# Mutating a minibinder against a DUF6792 domain protein

The target is a DUF6792 domain-containing protein from Priestia.

Target sequence: MQNKSLLSDSLRNKLTQLEYKGLKGKEAKITKLFKEEMGEKPPKFEIYTSEEIGVGQASGFDGAAIHFYDKERKINQVYYIFRGTEPKKDFGDVVYDALGIGVGKQNTQIDDAQEMYDVVETNINRQVKGSSLKVERYGDGHSLGGNLISTLALLKKILLT

Starting binder: MKSSESTVERSFRLTFPATTSAKEIKREYLRAMLRHAPTLEEAFEQLESVRVSQTEDTIEIVITLRVPQ

Backbone model:
């Protein structure tokens, strides 16, 4: 049986837009959006933000993750939402470097995204220790965040598994 | 009738079995980006959003570009 994302595409889009204002402390708003879009209460969830983890302040990376975990409903899904600054920096060379195409200059926003991913995954693994439910992972990025999400997906699933 | 915008969205989807190698996924991703622009830099400048879905069986990447016209 195919696994299905808990969040509809529309709800994922709305959460990505909400992330522009920061997701810290937005549990009630996320719950409201979920009920409006899905017609039921969300499963229990945890919010992780780059601000709380302490990454991105120097690089311009900003991100969040929402982890839904409910053993009875057989839900173990994390949704990453990443963005970064664009207009004041030219990230073209940096994206090329992260993909292994250009000169080997390190990208601080990509590094911060990787650090956030590692912290979030460590916390999820601790929370779900002993569960038979595998974590399903979803990622959304807009503009430069889209580059970060695609790069992170390639690096973490493909290069670091 | 909606007023016209100078850009439109174009979306494409890459789907891989979860067992697909890192090199194959990277190659297909870069190949897809170059299908829509003459350089990767131009393709990434047009990048509007990326959606990644990783389940036990599959990896799905949906890319949306914002292109002129």
């Amino acid at each position: 049986m195919q696994n299905k994302s808990l969040l509809s595409d529309s709800l994922r889009n709305k959460l990505t837009q909400l992330e522009y204002k920061g997701l810290k402390g937005k549990e009630a708003k996320i719950t409201k959006l979920f009920k409006e879009e899905m017609g039921e209460k969300p499963p229990k969830f945890e919010i992780y933000t780059s601000e709380e983890i302490g990454v991105g302040q120097a690089s311009g990376f900003d991100g969040a993750a929402i982890h839904f975990y409910d053993k009875e409903r057989k839900i173990n899904q994390v949704y990453y939402i990443f963005r970064g600054t664009e207009p004041k920096k030219d990230f073209g060379d940096v994206v090329y470097d992260a993909l292994g195409i250009g000169v080997g200059k390190q990208n601080t926003q990509i590094d911060d995204a990787q650090e956030m991913y590692d912290v979030v995954e460590t916390n999820i693994n601790r929370q779900v220790k002993g569960s038979s439910l595998k974590v399903e992972r979803y990622g959304d990025g807009h503009s430069l965040g889209g580059n970060l999400i695609s790069t992170l997906a390639l690096l973490k699933k493909i290069l670091l598994t | 009738m909606k007023s016209s915008e100078s850009t439109v969205e174009r979306s494409f989807r890459l789907t891989f079995p979860a067992t697909t190698s890192a090199k194959e996924i990277k190659r297909e991703y870069l190949r897809a980006m170059l299908r829509h622009a003459p350089t990767l830099e131009e393709a990434f400048e047009q990048l509007e959003s990326v959606r990644v879905s990783q389940t036990e069986d599959t990896i799905e990447i949906v890319i949306t570009l914002r292109v002129p016209q």

Every structure and binding outcome here comes from computation, and none has been measured.

## F to Y at position 44, V to E at position 52

With these mutations in place, the binder is predicted to bind far worse, and it cannot be placed reliably on the target. In the starting baseline, F44 in the binder's second helix rests against target V95 and L99, while V52 in its second strand pairs backbones with target G139. Both mutations add polarity, which may suit either site poorly.

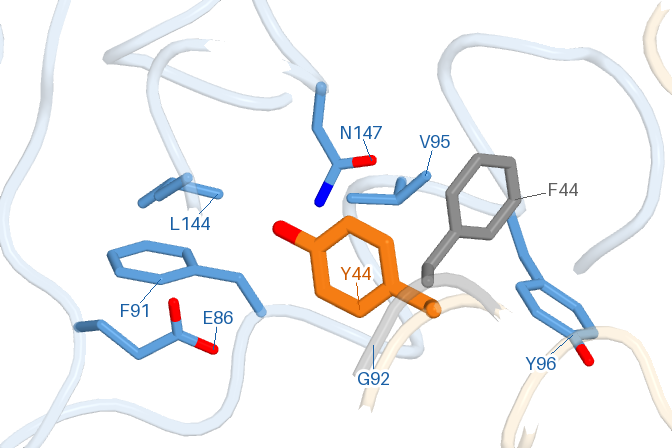
F to Y at position 44, overlaid on the earlier pose near target V95 and Y96, with the old side chain gray, the new one orange and target residues blue. The close-ups each come from a single predicted structure, whose polar contacts are dashed; only those that persist from model to model count as bonds in the text.

## I to M at position 25, E to L at position 48

If these mutations are introduced, predicted binding stays about the same. M25, in the first helix, reaches target K157, where I25 had no stable contact. L48 keeps the backbone hydrogen bond that E48 made with target S143, a bond that needs no particular side chain.

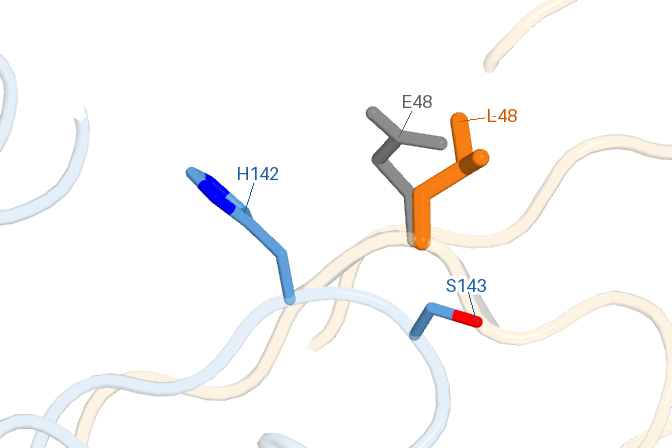
E to L at position 48, beside target H142 and S143.

## A to G at position 22, E to G at position 56

The computed verdict is a loss, with no dependable bound structure. Binder A22, in the first helix, lay against target L159, and loop residue E56 only grazed target N3 and K134. Two glycines may loosen the binder, but their effects cannot be separated.

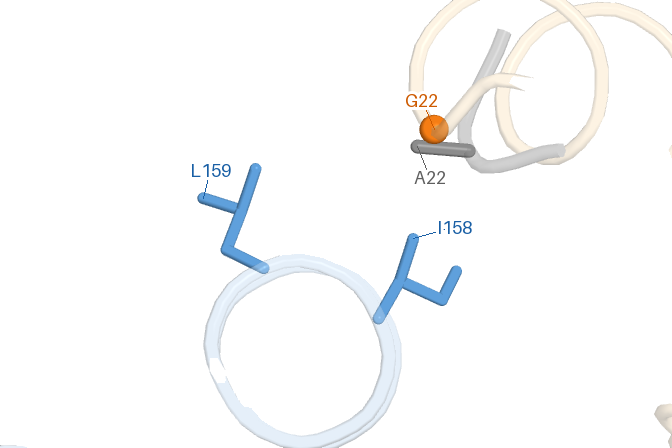
A to G at position 22, near target I158 and L159.

## F to V at position 44, S to M at position 53

The predicted effect is strongly unfavorable, and the binder's position becomes uncertain. Valine probably cannot fill the space F44 occupied against target V95 and L99. Methionine lacks the hydroxyl of binder S53, a strand residue that hydrogen-bonded to target R12 and touched Y138.

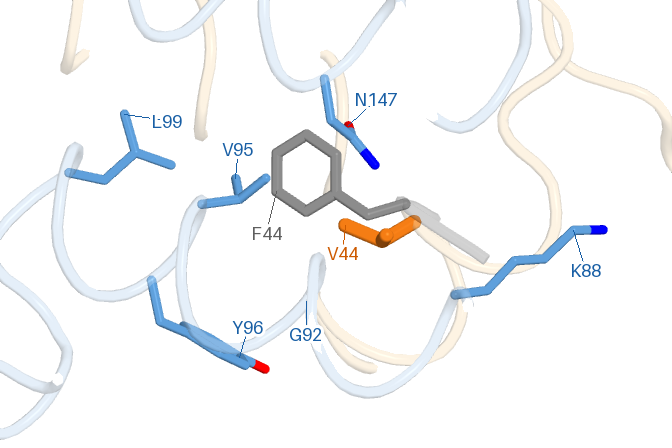
F to V at position 44, among target V95, Y96 and L99.

## S to N at position 21, V to I at position 52

This mutant is expected to bind about as well as the baseline. Binder loop position 21 makes no lasting contact either way. I52 keeps its backbone bonds to target R12 and G139 and adds contact with I149 and L159, so a slightly larger hydrophobic residue seems tolerated.

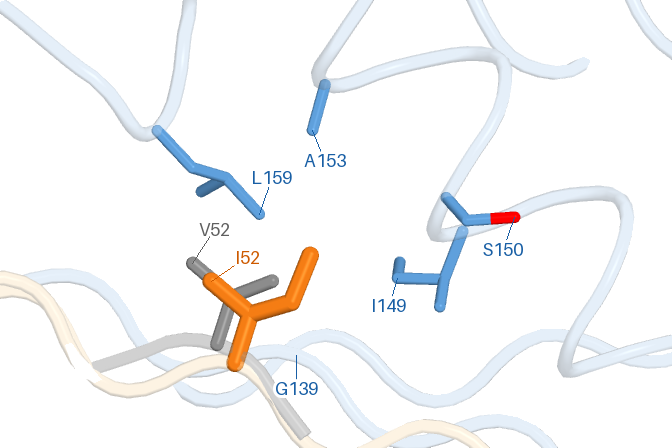
V to I at position 52, near target G139, I149 and L159.

## A to F at position 22, Q to D at position 54

With this pair, predicted binding declines. Binder position 22 trades target L159 for L154 and I158. On the strand, D54 keeps its backbone bond to target R137 and adds a salt bridge to K157, while binder F44 loses target L99. The contacts do not clearly explain the decline.

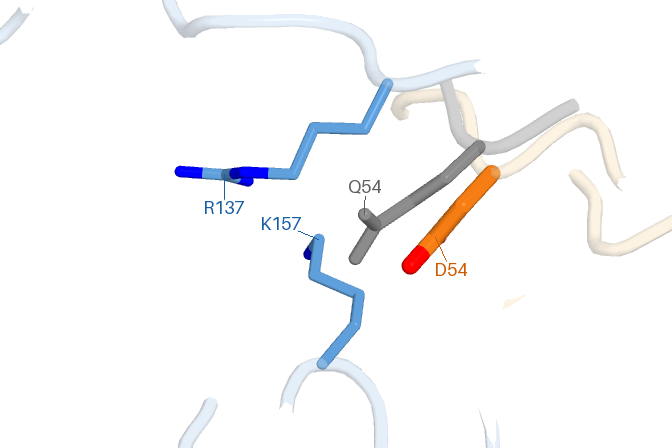
Q to D at position 54, with target R137 and K157.

## V to A at position 50

The computed verdict is a large gain, and this mutant becomes the baseline. A50 keeps the strand's backbone bond to target G141 and now nestles against G146. Elsewhere, binder Y29 reaches target L154, and F44 gives up target L99 but gains a backbone hydrogen bond to N147. Alanine's lone methyl group probably lets the binder sit closer to the target helix than branched valine did.

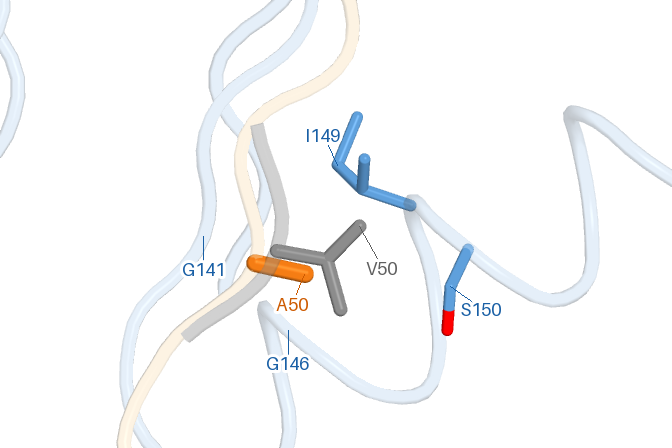
V to A at position 50, facing target G141, G146 and I149.

## E to N at position 48, E to D at position 56

The modelled effect on binding is unfavorable. N48 retains the backbone bond to target S143, and D56 forms a salt bridge with target K134 where E56 made only glancing contacts. Binder E41 now sits near target D93, and those like charges may offset the new bridge.

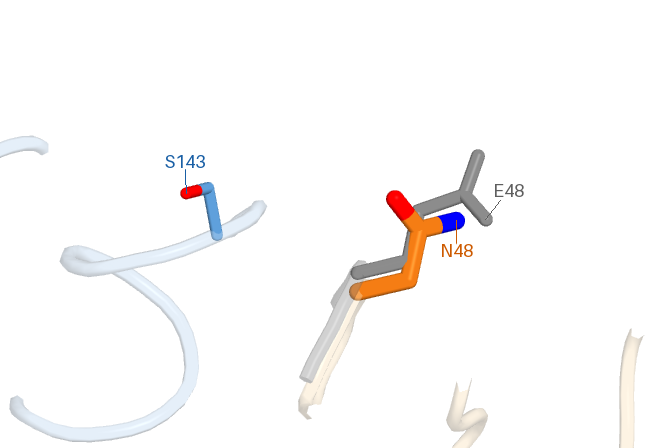
E to N at position 48, beside target S143.

## E to D at position 41, S to W at position 53

With both in place, the binder is predicted to bind far worse. D41, in the second helix, loses the faint contact E41 had with target G92. W53 touches target Y138 as serine did, but binder V52 loses target I149, and F44 loses its bond to N147. The bulky ring may disturb how the strand sits.

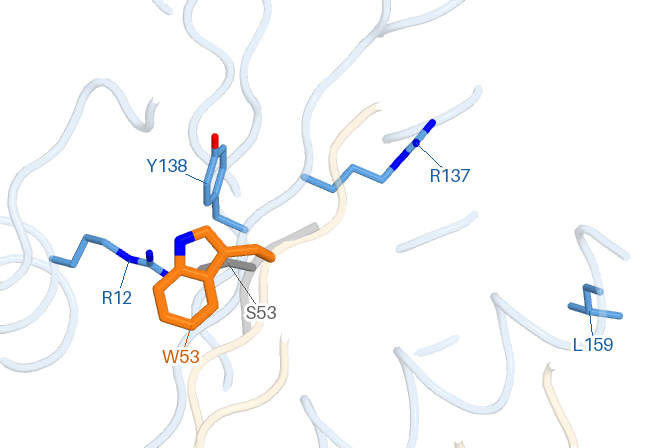
S to W at position 53, near target R12 and Y138.

## A to W at position 22, R to E at position 51

If these mutations are made, predicted binding drops sharply and no convincing complex emerges. Binder R51, mid-strand, formed salt bridges with target D9 and D140 and a hydrogen bond to N13. Glutamate would likely repel both acids. Tryptophan may also crowd the spot where A22 met target K157.

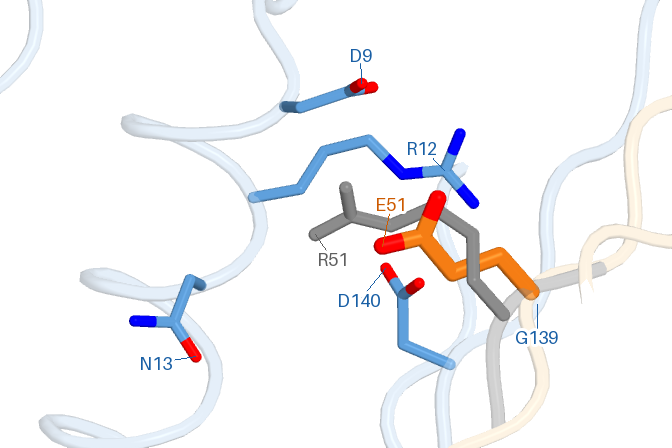
R to E at position 51, near target D9, N13 and D140.

## Q to I at position 46, R to Y at position 51

The computed verdict is a large loss, again without a trustworthy placement. Binder Q46, in the second helix, had no stable target contact. That makes Y51 the likelier cause, since tyrosine cannot replace arginine's salt bridges to target D9 and D140.

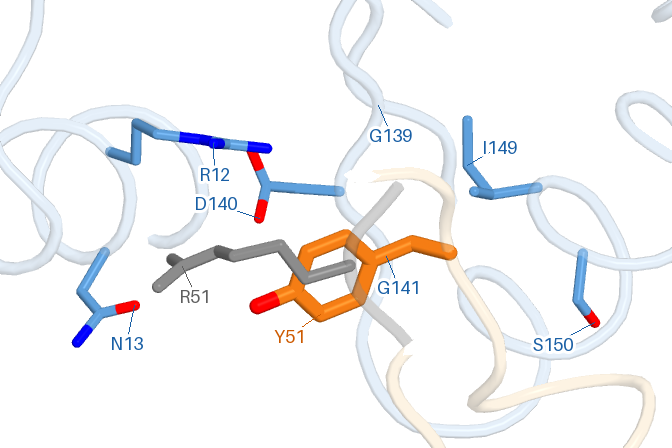
R to Y at position 51, overlaid on the earlier pose near target R12, N13 and D140.

## E to K at position 41, L to M at position 47

The predicted effect is favorable, and both mutations join the baseline. Where E41 only brushed target G92, K41 rests against G92 and D93 and forms a salt bridge with D93. A positive charge plausibly suits this acidic patch. In the following loop, M47 keeps leucine's contacts with target G146 and N147, though not its backbone bond to K88. Neither mutation can take sole credit.

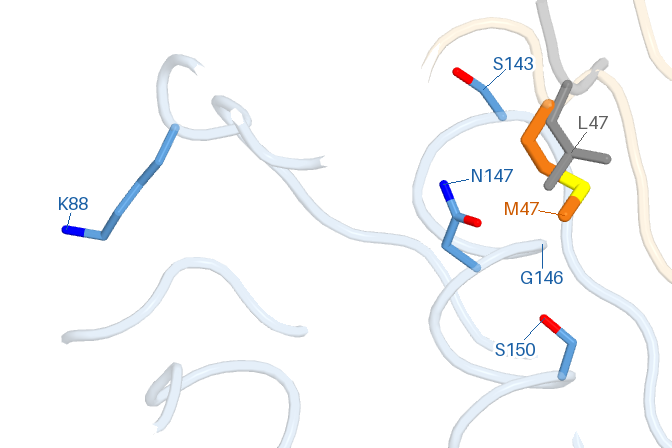
L to M at position 47, near target K88, G146 and N147.

## D to E at position 57

With E57, the binder is expected to bind about the same. This loop position loses its contact with target M1, and binder Q54 loses contacts with target I158 and L159. Binder A18, A22 and I25 gain contacts around target K157 and I158, perhaps balancing the losses.

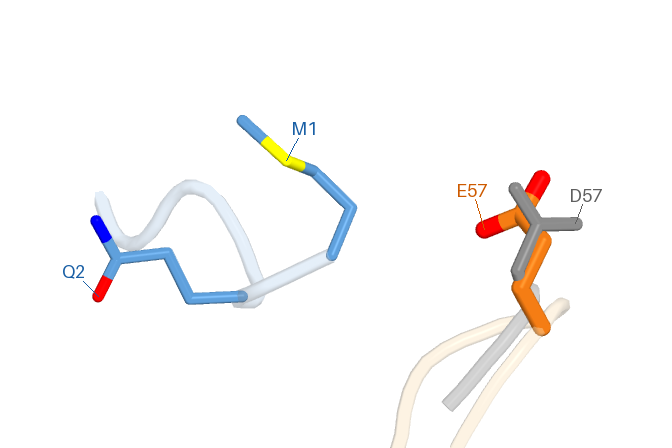
D to E at position 57, near target M1 and Q2.

## E to K at position 45, D to S at position 57

If this pair is introduced, predicted binding hardly moves. E45, in the second helix, lay against target G92, whereas K45 only skims K88, K89 and G92. S57 exchanges contact with target M1 for a light touch on Q2. Neither original side chain appears essential.

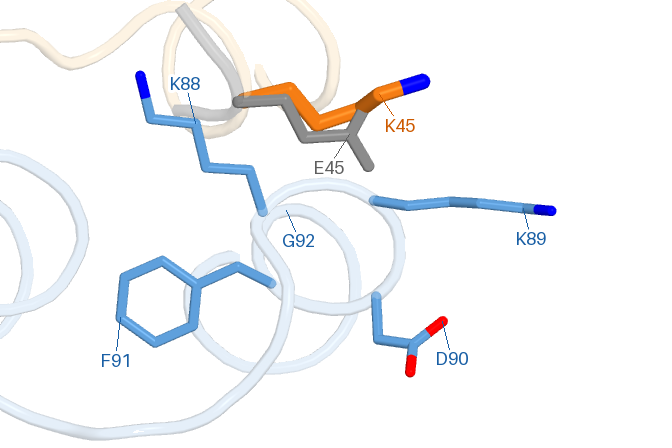
E to K at position 45, near target K88, K89 and G92.

## A to G at position 22, K to L at position 26

The computed verdict is a gain, and both mutations are carried forward. In the first helix, L26 gives up lysine's hydrogen bond to the backbone of target L99 but lies against both L99 and I158, a natural setting for leucine. A22 scarcely reached target L160, while G22 makes a backbone bond to T161. Binder A18 and T20 also gain backbone bonds to target K157. G22 appeared earlier in a mutant predicted to be worse, so its value may depend on context, or L26 may supply the benefit.

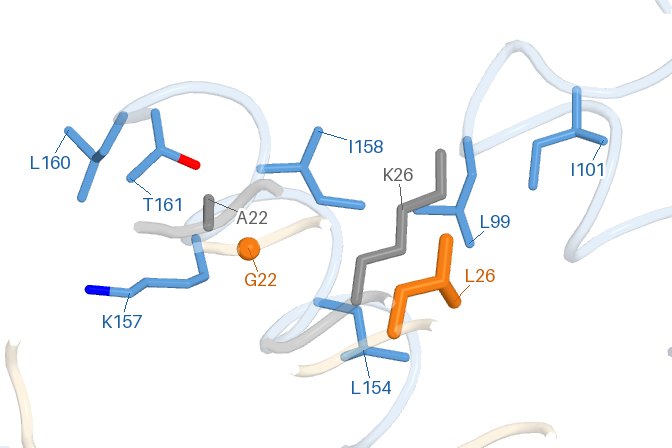
K to L at position 26 and A to G at position 22, near target L99, I158 and T161.

## Q to E at position 54

The modelled effect is strongly unfavorable. E54 keeps the backbone bond to target R137, adds a salt bridge to it and touches I158. However, binder T20 loses its bond to target K157, I25 loses L154, and R51 loses its bond to the D9 backbone. The new charge may pull the interface out of alignment.

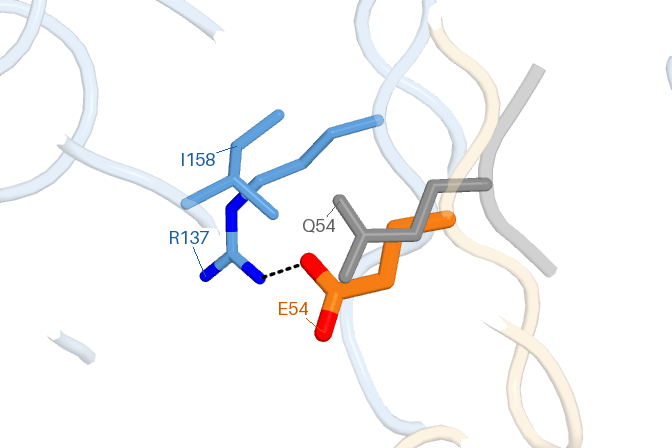
Q to E at position 54, with target R137 and I158.

## I to M at position 25, L to P at position 40

This mutant is predicted to bind far worse. M25 keeps target K157 but loses L154, and P40 loses the contact L40 made with target Y96. Proline may distort the binder's second helix. It is the stronger suspect, since M25 was tolerated in an earlier mutant.

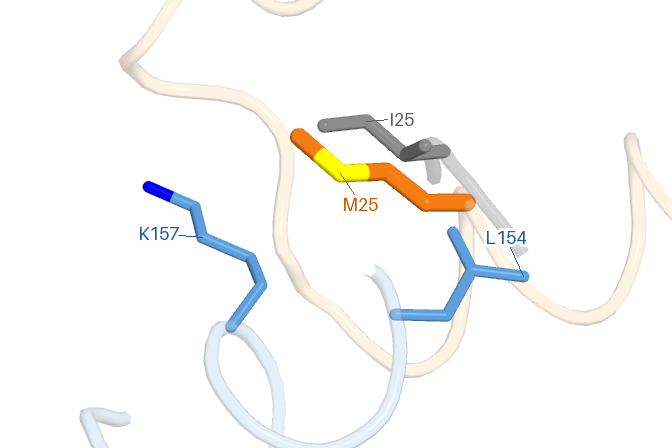
I to M at position 25, near target L154 and K157.

## I to M at position 25, Q to E at position 54

If these two are combined, predicted binding falls steeply and the binder shifts. M25 loses both target L154 and K157, while E54 again forms a salt bridge with target R137. Binder A18 and T20 lose their bonds to target K157, and L26 slides from L99 to L159. E54 alone gave a large predicted loss, so it may account for this one.

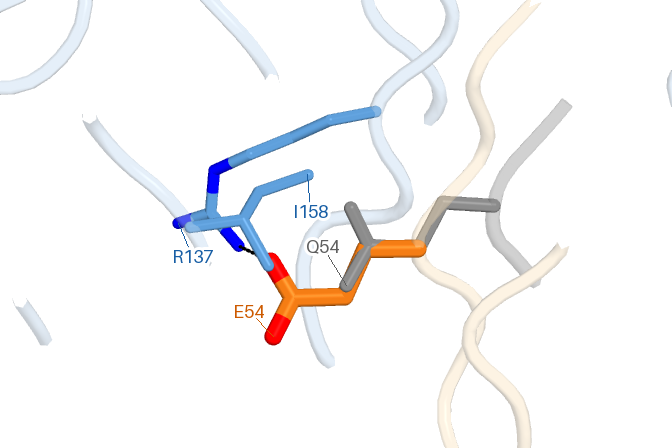
Q to E at position 54 in the double mutant, with target R137 and I158.

## What this target wants from a binder

The best design carries G22, L26, K41, M47 and A50. It is predicted to bind far better than the start, with a confidently modelled interface.

Final binder: MKSSESTVERSFRLTFPATTSGKEILREYLRAMLRHAPTLKEAFEQMESARVSQTEDTIEIVITLRVPQ

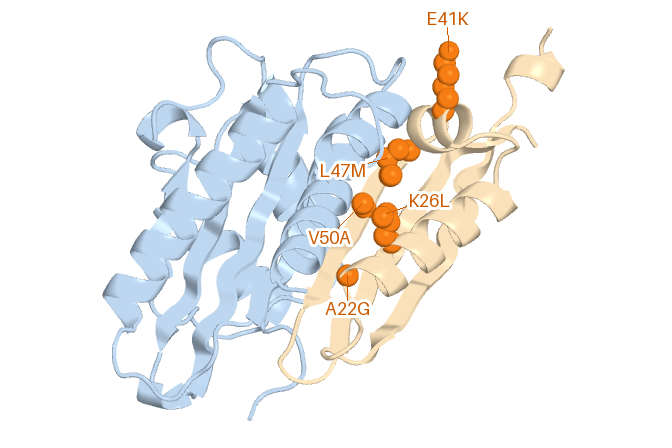
The final complex, with the target pale blue, the binder pale orange and the side chains that differ from the start as orange spheres.

The predictions favor a binder strand, positions 48 to 54, that pairs backbones with target R137, G139, G141 and S143. The clearest preference is small alanine at position 50, facing target G146. The rest of the strand appears to want arginine at 51 for target D9 and D140, valine or isoleucine at 52, small serine at 53 and neutral glutamine at 54.

The predictions also favor hydrophobic side chains on the binder's helices: I25 and Y29 against target L154, L26 against L99 and I158, L40 against Y96, and F44 against F91, G92 and V95. Binder M47 covers target G146 and N147, and K41 supplies a positive charge, pairing with target D90 in the final model.

The predictions argue against an acid at position 54, even one that makes a salt bridge. On the less certain evidence of double mutants, they also discourage replacing R51 or F44, placing a charge at 52 or proline at 40, and adding bulk at 22 or 53.